# Designing an antibody Fv against RecX

The target is regulatory protein RecX from Pseudomonadaceae, or possibly one domain of it: MADIDPDQQRRECEARYWLKRGFTSKEKVAELEKLLTSTRGANGVAYLVEEMRRQWGRRAEWLGGRNG

The starting binder is an antibody Fv: VH: QVQLVQSGAEVKKPGSSVKVSCKASGYTYSSYVMHWVRQAPGQGLEWMGIILLLSGNAYYNQRFKGRVTITADESTSTAYMELSSLRSEDTAVYYCARNRAYGTGFAYWGQGTLVTVSS VL: DIVMTQTPLSLSVTPGQPASISCRSSQSILYTAGYYSLHWYLQKPGQSPQLLIYKASNRASGVPDRFSGSGSGTDFTLKISRVEAEDVGVYYCMQGTGNVNTFGQGTKLEIK

In silico complex, binder last:
């Protein structure tokens, strides 16, 4: 059965992108929020930040081989 | 589950201010925003504004321009809505509301706070 | 500003019959593909609103499958395939494009 939600997959991919770029602290995420709100609106940024938090909690599943 | 618990009902005189609190609790992944919505007796829902909790930036329905202030205290998981220069038309139930994490509408609502403005 | 217009404003339905509520936006709200912004709520008498449908067509958790949403662009519809007594209340659509959210004026559903 096809279980992929395209919107969810897109949100997950973008969330991981920002996390890999170092947006992993409260201060950095708030900075990202201010950066993106003008283009995505408050609602769109809220969705992204929620997904970033979820993906950070699951980082063992996708953040392998990190070259920190 | 997520619960939003609001402060109790208030009776205010015209010209004064009211500050309603909304405390979030429950262990879950949650939105980093809080919305405020009001409803006058017998009337429809009216969106008042949103706060982005990490930055503290708030955005308001222009109908309330200059009279509403939305703030939050992350350490207590509490959001606040303050409405100033109250008029009798501000008599309403005030709700806080929050998105579920999957980019949806308001899945979680507070119980509402009745604010009565009377001389 | 985006205005949301609901029709009808009031609806009286015999139990078991279908119901349909229309919501029209003053301008397109489907321009953000990853962030669909049209939602439906039911407010039962004396209660806080509850989410029924999000992103035009997705049922919220616990919502019976007799509720469905459809539409695009400016025209959206909430359908109840078979109205039950527990469905009474006021139905609201809401758009959430950008920084601003806007409710329709509401549709009161009653059983006759």
């Amino acid at each position: 059965m096809a279980d992929i939600d395209p919107d969810q997959q897109r949100r997950e991919c973008e969330a991981r992108y920002w996390l890999k770029r170092g947006f992993t602290s409260k201060e950095k995420v708030a900075e990202l929020e201010k950066l993106l709100t003008s283009t995505r609106g408050a609602n769109g940024v809220a969705y992204l930040v929620e997904e970033m938090r979820r993906q950070w909690g699951r980082r063992a599943e996708w953040l392998g081989g990190r070259n920190g | 589950q997520v619960q939003l618990v609001q402060s109790g009902a208030e009776v205010k005189k015209p010209g004064s201010s009211v500050k309603v609190s909304c405390k979030a609790s429950g262990y879950t992944y949650s939105s980093y925003v809080m919305h405020w919505v009001r409803q006058a007796p017998g009337q429809g829902l009216e969106w008042m504004g949103i706060i982005l909790l990490l930055s503290g930036n708030a955005y308001y329905n222009q109908r309330f321009k200059g009279r509403v202030t939305i703030t939050a205290d992350e350490s207590t998981s509490t959001a606040y809505m303050e409405l100033s220069s109250l008029r009798s038309e501000d008599t309403a139930v005030y709700y806080c509301a929050r998105n579920r994490a999957y980019g949806t509408g308001f899945a979680y609502w507070g119980q509402g706070t009745l604010v009565t403005v009377s001389s | 500003d985006i205005v949301m217009t609901q029709t009808p404003l009031s609806l009286s339905v015999t139990p078991g019959q279908p119901a349909s509520i229309s919501c029209r936006s003053s301008q397109s709200i489907l321009y953000t593909a990853g962030y669909y912004s049209l939602h439906w709520y039911l407010q039962k008498p004396g209660q806080s609103p509850q989410l029924l449908i999000y992103k035009a067509s997705n049922r919220a958790s616990g919502v019976p499958d007799r509720f469905s949403g459809s539409g695009s662009g400016t025209d959206f519809t909430l359908k109840i395939s078979r109205v039950e007594a527990e469905d009474v209340g006021v139905y609201y659509c809401m758009q959430g494009t950008g920084n601003v959210n806007t409710f329709g004026q509401g549709t009161k559903l009653e059983i006759k």

The site is mostly helical. It includes the target's Asp7 and Arg11, a stretch from Thr24 to Thr37, and another from Gly41 to Arg54, mixing charged and polar side chains with hydrophobic ones.

Numbering is sequential along each chain, and binder residues are marked heavy or light. Every structure and binding effect described here is computed rather than measured.

## 1. What does heavy Val33 to Ser do?

It is predicted to improve binding and is carried forward. The starting design cannot be placed reliably on the target, whereas this variant can, with the CDR-H1 serine just grazing target Ala46. A smaller, polar side chain may fit better here, though so faint a contact does not explain the gain.

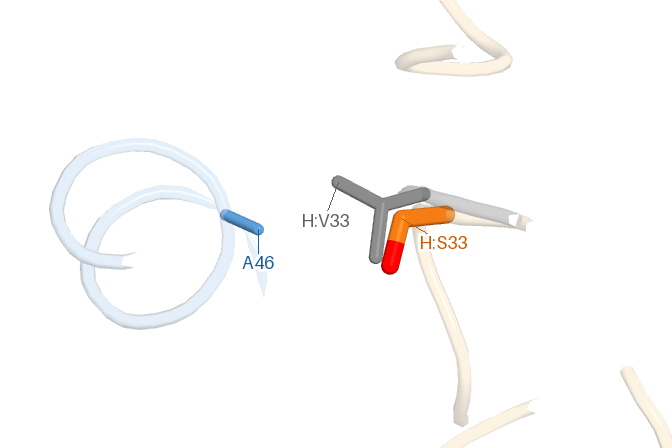
Heavy Val33 to Ser beside target Ala46, with the old side chain gray, the new one orange and the target's residues blue. Only one of the repeated predictions is pictured each time, with dashes for its possible hydrogen bonds; the description keeps to bonds found in a majority of the models.

## 2. What happens with heavy Tyr29 to Phe and light Asn101 to Pro?

Predicted affinity falls, and the pair is dropped. Heavy Tyr29 in CDR-H1 has no consistent target contact, while light Asn101 in CDR-L3 hydrogen-bonds to target Asn43. The variant has no dependable binding geometry. Proline lacks the bonding amide and constrains the backbone, making it a plausible cause, but neither mutation is tested alone.

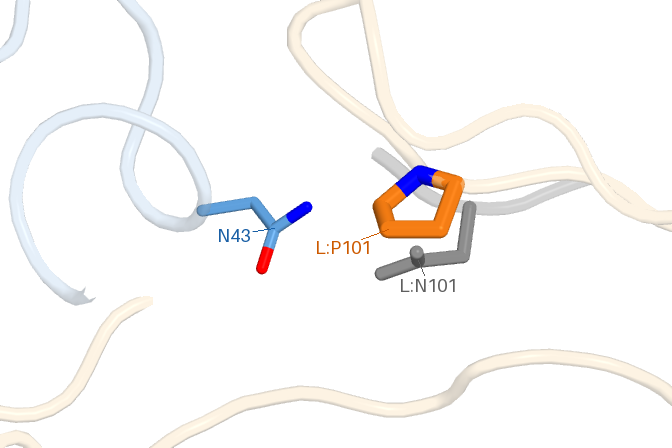
Light Asn101 to Pro, with target Asn43.

## 3. Does light Gly96 to Ser make a difference?

The variant ranks about level with the best design so far, so glycine stays. Both residues hydrogen-bond to target Asn43 through the CDR-L3 backbone, which may explain why a small side chain adds little. Elsewhere, heavy Tyr32 loses contact with target Ala46.

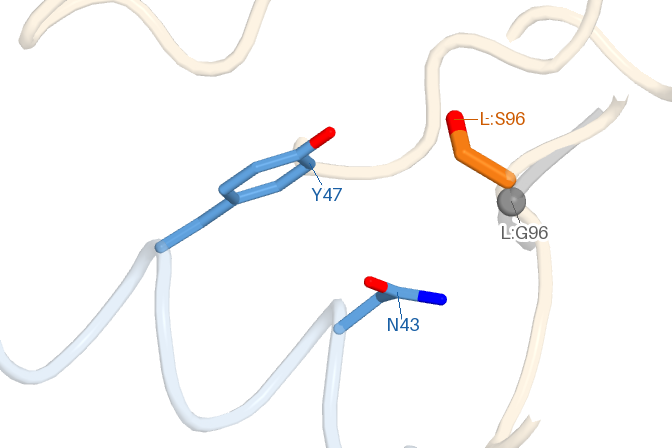
Light Gly96 to Ser near target Asn43 and Tyr47.

## 4. How does heavy Ser55 to Trp fare?

This variant is predicted to bind more weakly and is set aside. The CDR-H2 serine rests against target Ala30 and hydrogen-bonds to target Glu33. With tryptophan, the complex can no longer be modelled with confidence. Losing the hydroxyl probably costs that bond, and the large ring may also crowd the helix.

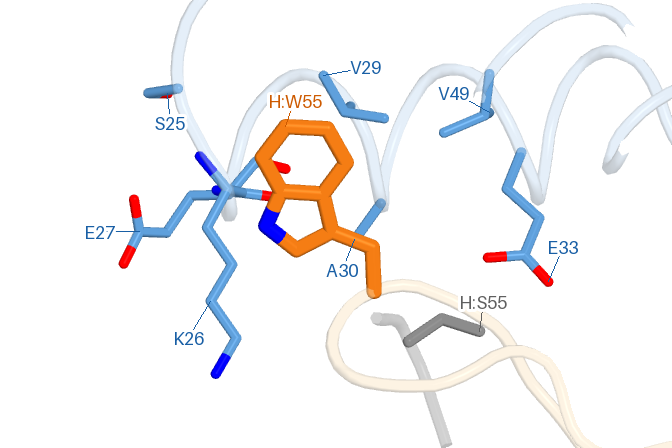
Heavy Ser55 to Trp, laid onto the earlier design's pose, near target Lys26, Val29, Ala30 and Glu33.

## 5. What about heavy Ser30 to Tyr with heavy Gly103 to Leu?

Predicted binding hardly moves, and neither is kept. In CDR-H1, heavy position 30 trades a faint contact with target Glu50 for one with Arg53. In CDR-H3, glycine skims target Tyr47 and Glu50, and leucine skims only Tyr47. Heavy Tyr32 gains target Arg53 and loses Ala46. Neither larger side chain seems to find much surface to bury.

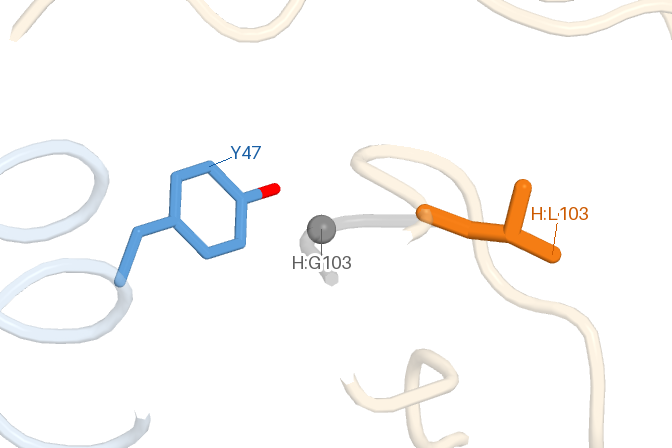
Heavy Gly103 to Leu beside target Tyr47.

## 6. What follows from heavy Tyr102 to Glu?

The ranking stays about the same, and tyrosine remains. This CDR-H3 tyrosine lies against target Arg54. Glutamate instead meets target Tyr47 and Arg11, forming a salt bridge with the latter. CDR-H1 gains hydrogen bonds to target Glu50, Arg53 and Arg54, but heavy Tyr32 loses its packing against target Ala46 and Glu50. The gains and losses may cancel.

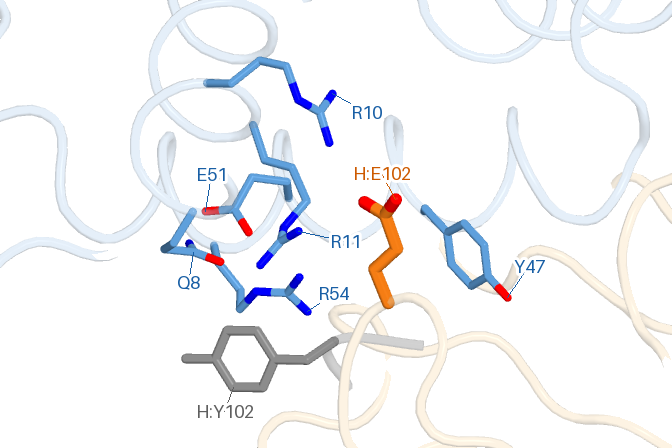
Heavy Tyr102 to Glu among target Arg11, Tyr47 and Arg54.

## 7. Does light Tyr35 to Ile change anything?

Predicted affinity is roughly unchanged, so the mutation is not adopted. The CDR-L1 tyrosine touches target Asp7 and Tyr47, while isoleucine reaches only Asp7. Heavy Ser31 and Ser33 gain hydrogen bonds to target Arg53 and Glu50 respectively, and heavy Tyr32 leaves target Ala46. The aromatic ring appears dispensable.

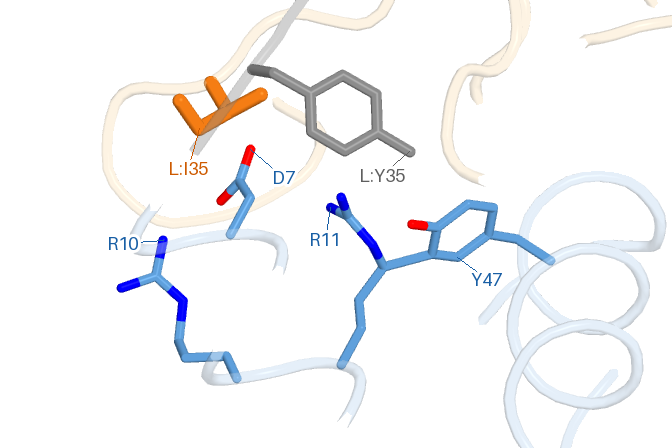
Light Tyr35 to Ile near target Asp7, Arg11 and Tyr47.

## 8. What is the effect of heavy Tyr32 to Ser?

There is little predicted effect, and the best design so far stands. The CDR-H1 tyrosine lies against target Ala46, Val49 and Glu50. Serine keeps the Val49 contact and a backbone hydrogen bond to Glu50, and adds a bond to the backbone of Ala46. Light Tyr31 also gains a bond to the backbone of target Gly44. Polar contacts may compensate for the lost ring.

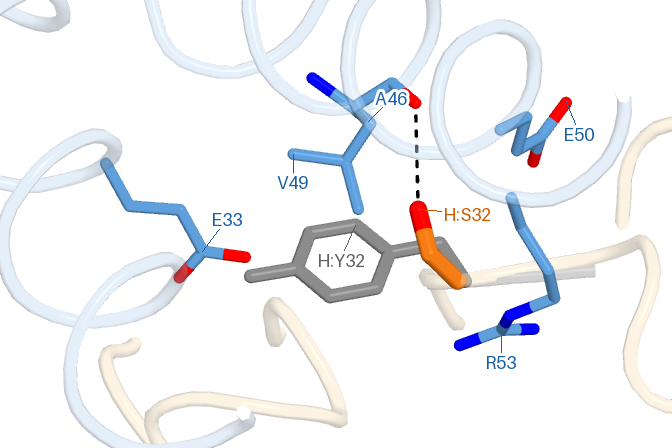
Heavy Tyr32 to Ser, with target Ala46, Val49 and Glu50.

## 9. Where does heavy Leu54 to Tyr lead?

The variant is predicted to bind far more tightly and becomes the best design so far. Leucine at this CDR-H2 position contacts target Lys26 and Val29. Tyrosine keeps both, extends to target Ser25 and Arg53, and hydrogen-bonds to the backbone of target Thr24 and Lys26. A broad ring with a polar tip seems well matched to a patch offering both packing surface and accessible backbone.

Meanwhile, heavy Ser33 gains backbone and side-chain hydrogen bonds to target Glu50, as heavy Tyr32 loses its packing against target Ala46 and Glu50.

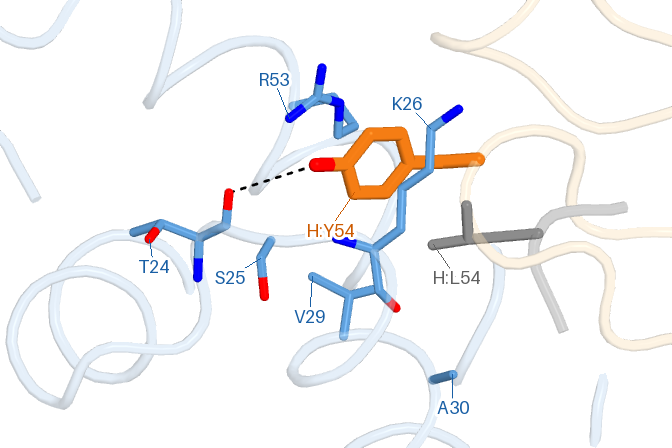
Heavy Leu54 to Tyr among target Thr24, Ser25, Lys26, Val29 and Arg53.

## 10. How does light Gly96 to Leu compare?

It ranks about the same and is not kept. Leucine leans against target Asn43 in place of glycine's backbone hydrogen bond. Heavy Tyr102 loses target Gln8 and light Tyr31 loses target Gly44, but light Lys55 no longer sits near the like-charged target Arg11. As with serine, a side chain here brings no evident net benefit.

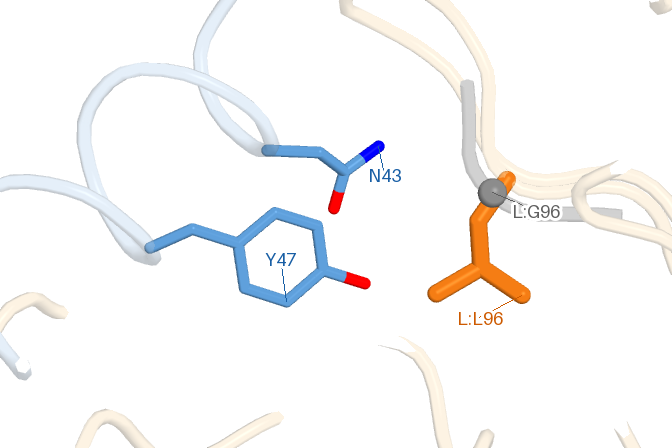
Light Gly96 to Leu near target Asn43 and Tyr47.

## 11. What do light Gly34 to Ser and light Tyr35 to Phe do together?

They are predicted to strengthen binding, and both are carried forward. In CDR-L1, serine hydrogen-bonds to target Asp7 where glycine has no lasting contact, while phenylalanine gives up tyrosine's contact with that aspartate. Light Lys55 loses its potentially repulsive closeness to target Arg11. Heavy Tyr102 loses target Gln8, and light Val100 loses a backbone bond to target Asn43. The new hydroxyl–carboxylate bond may help, but neither mutation can be credited alone.

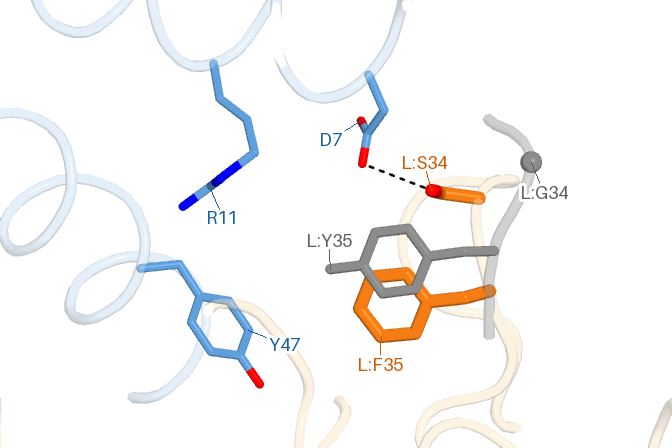
Light Gly34 to Ser and Tyr35 to Phe, with target Asp7, Arg11 and Tyr47.

## 12. What happens with heavy Tyr54 to Val?

Predicted affinity falls sharply, so tyrosine stays. Valine touches target Val29, Val49 and Arg53, but loses the packing against Ser25 and Lys26 and the bonds to the target backbone. It is probably too short, and it has no hydroxyl. Heavy Glu74, in the framework, also loses its salt bridge to target Lys26. Heavy Ser30 gains a bond to target Arg53, and heavy Tyr59 switches its bond from target Thr37 to Glu33, apparently without compensating.

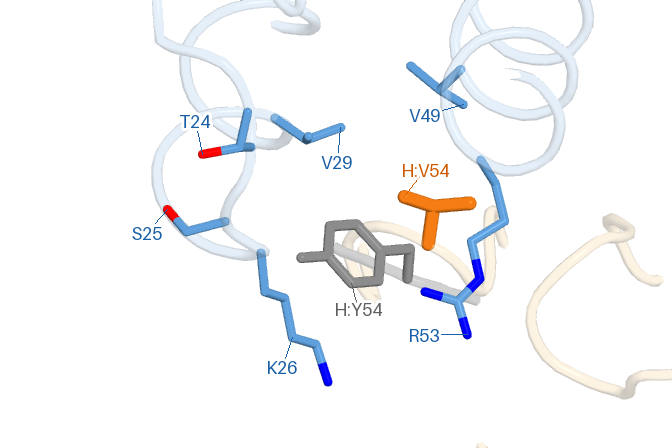
Heavy Tyr54 to Val among target Thr24, Lys26, Val29, Val49 and Arg53.

## 13. What does heavy Tyr54 to Leu do?

This variant ranks far lower and is discarded. Restoring the original leucine leaves only the contact with target Val29. Since both aliphatic residues fall well short of tyrosine, hydrophobicity alone seems insufficient, although these variants do not separate the ring's contribution from the hydroxyl's.

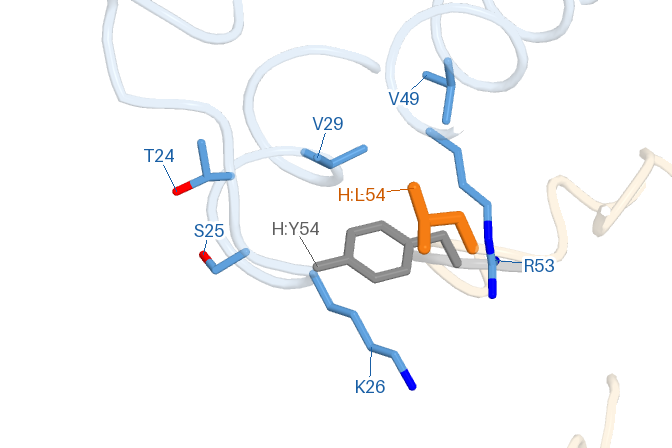
Heavy Tyr54 to Leu near target Thr24, Lys26, Val29 and Arg53.

## 14. Does heavy Leu52 to Ile make a difference?

Predicted affinity rises, and the mutation is kept. Both isomers sit against target Glu33, Val45, Ala46 and Val49, so this CDR-H2 residue's own contacts do not explain the gain. Branching nearer the backbone may adjust its neighbours: heavy Tyr54 now reaches target Val49, heavy Asn57 rests against target Glu33, and heavy Tyr59 moves its hydrogen bond from target Thr37 to Glu33.

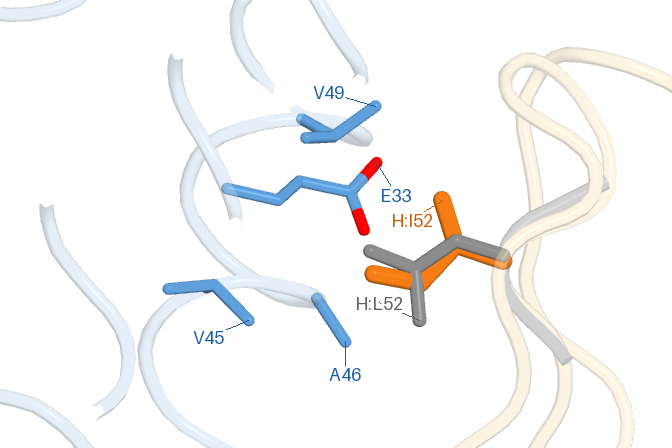
Heavy Leu52 to Ile, with target Glu33, Val45, Ala46 and Val49.

## 15. How does heavy Ser55 to Asp fare?

It is predicted to impair binding, so serine remains. Aspartate loses serine's contact with target Ala30 and replaces its hydrogen bond to target Glu33 with a nearby negative charge. Heavy Tyr59 loses packing against target Thr37 and Val45, and heavy Asn99 its bond to target Glu50, while new contacts appear at target Gln8, Gly44 and Tyr47. Together with the tryptophan result, this suggests that the position suits a small hydrogen-bond donor.

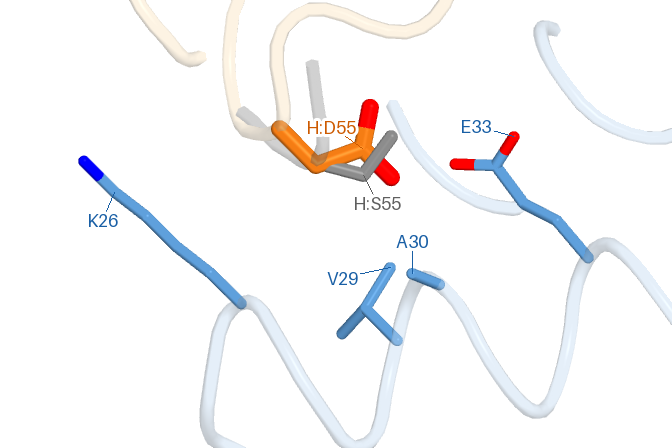
Heavy Ser55 to Asp near target Ala30 and Glu33.

## Which design ranks highest?

The overall best carries heavy Val33 to Ser, Leu52 to Ile and Leu54 to Tyr, plus light Gly34 to Ser and Tyr35 to Phe. It ranks far above the start, and its interface is predicted with confidence.

Its sequence is: VH: QVQLVQSGAEVKKPGSSVKVSCKASGYTYSSYSMHWVRQAPGQGLEWMGIIILYSGNAYYNQRFKGRVTITADESTSTAYMELSSLRSEDTAVYYCARNRAYGTGFAYWGQGTLVTVSS VL: DIVMTQTPLSLSVTPGQPASISCRSSQSILYTASFYSLHWYLQKPGQSPQLLIYKASNRASGVPDRFSGSGSGTDFTLKISRVEAEDVGVYYCMQGTGNVNTFGQGTKLEIK

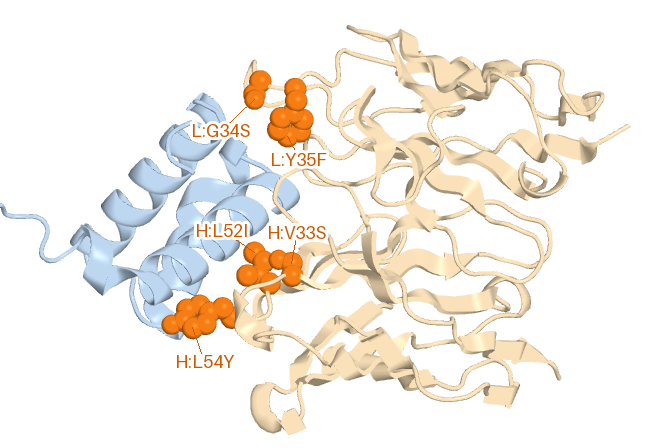
The whole final complex, with the target pale blue, the binder pale orange and side chains that differ from the start as orange spheres.

## What does this target want from a binder?

The predictions favor an interface built around CDR-H2: tyrosine at heavy 54 to reach the target backbone at Thr24 and Lys26, isoleucine at heavy 52 against target Val45, Ala46 and Val49, and neutral donors at heavy Ser55, Asn57 and Tyr59 around target Glu33.

Around this core, heavy Ser33 and Asn99 bond to target Glu50, light Ser34 and heavy Tyr102 to target Asp7, and CDR-L3 to target Asn43, while heavy Glu74 pairs with target Lys26.

The predictions disfavor valine or leucine at heavy 54, a bulky or acidic residue at heavy 55, and possibly proline at light 101. Extra bulk at light 96, or at heavy 30 and 103 together, brings no predicted gain.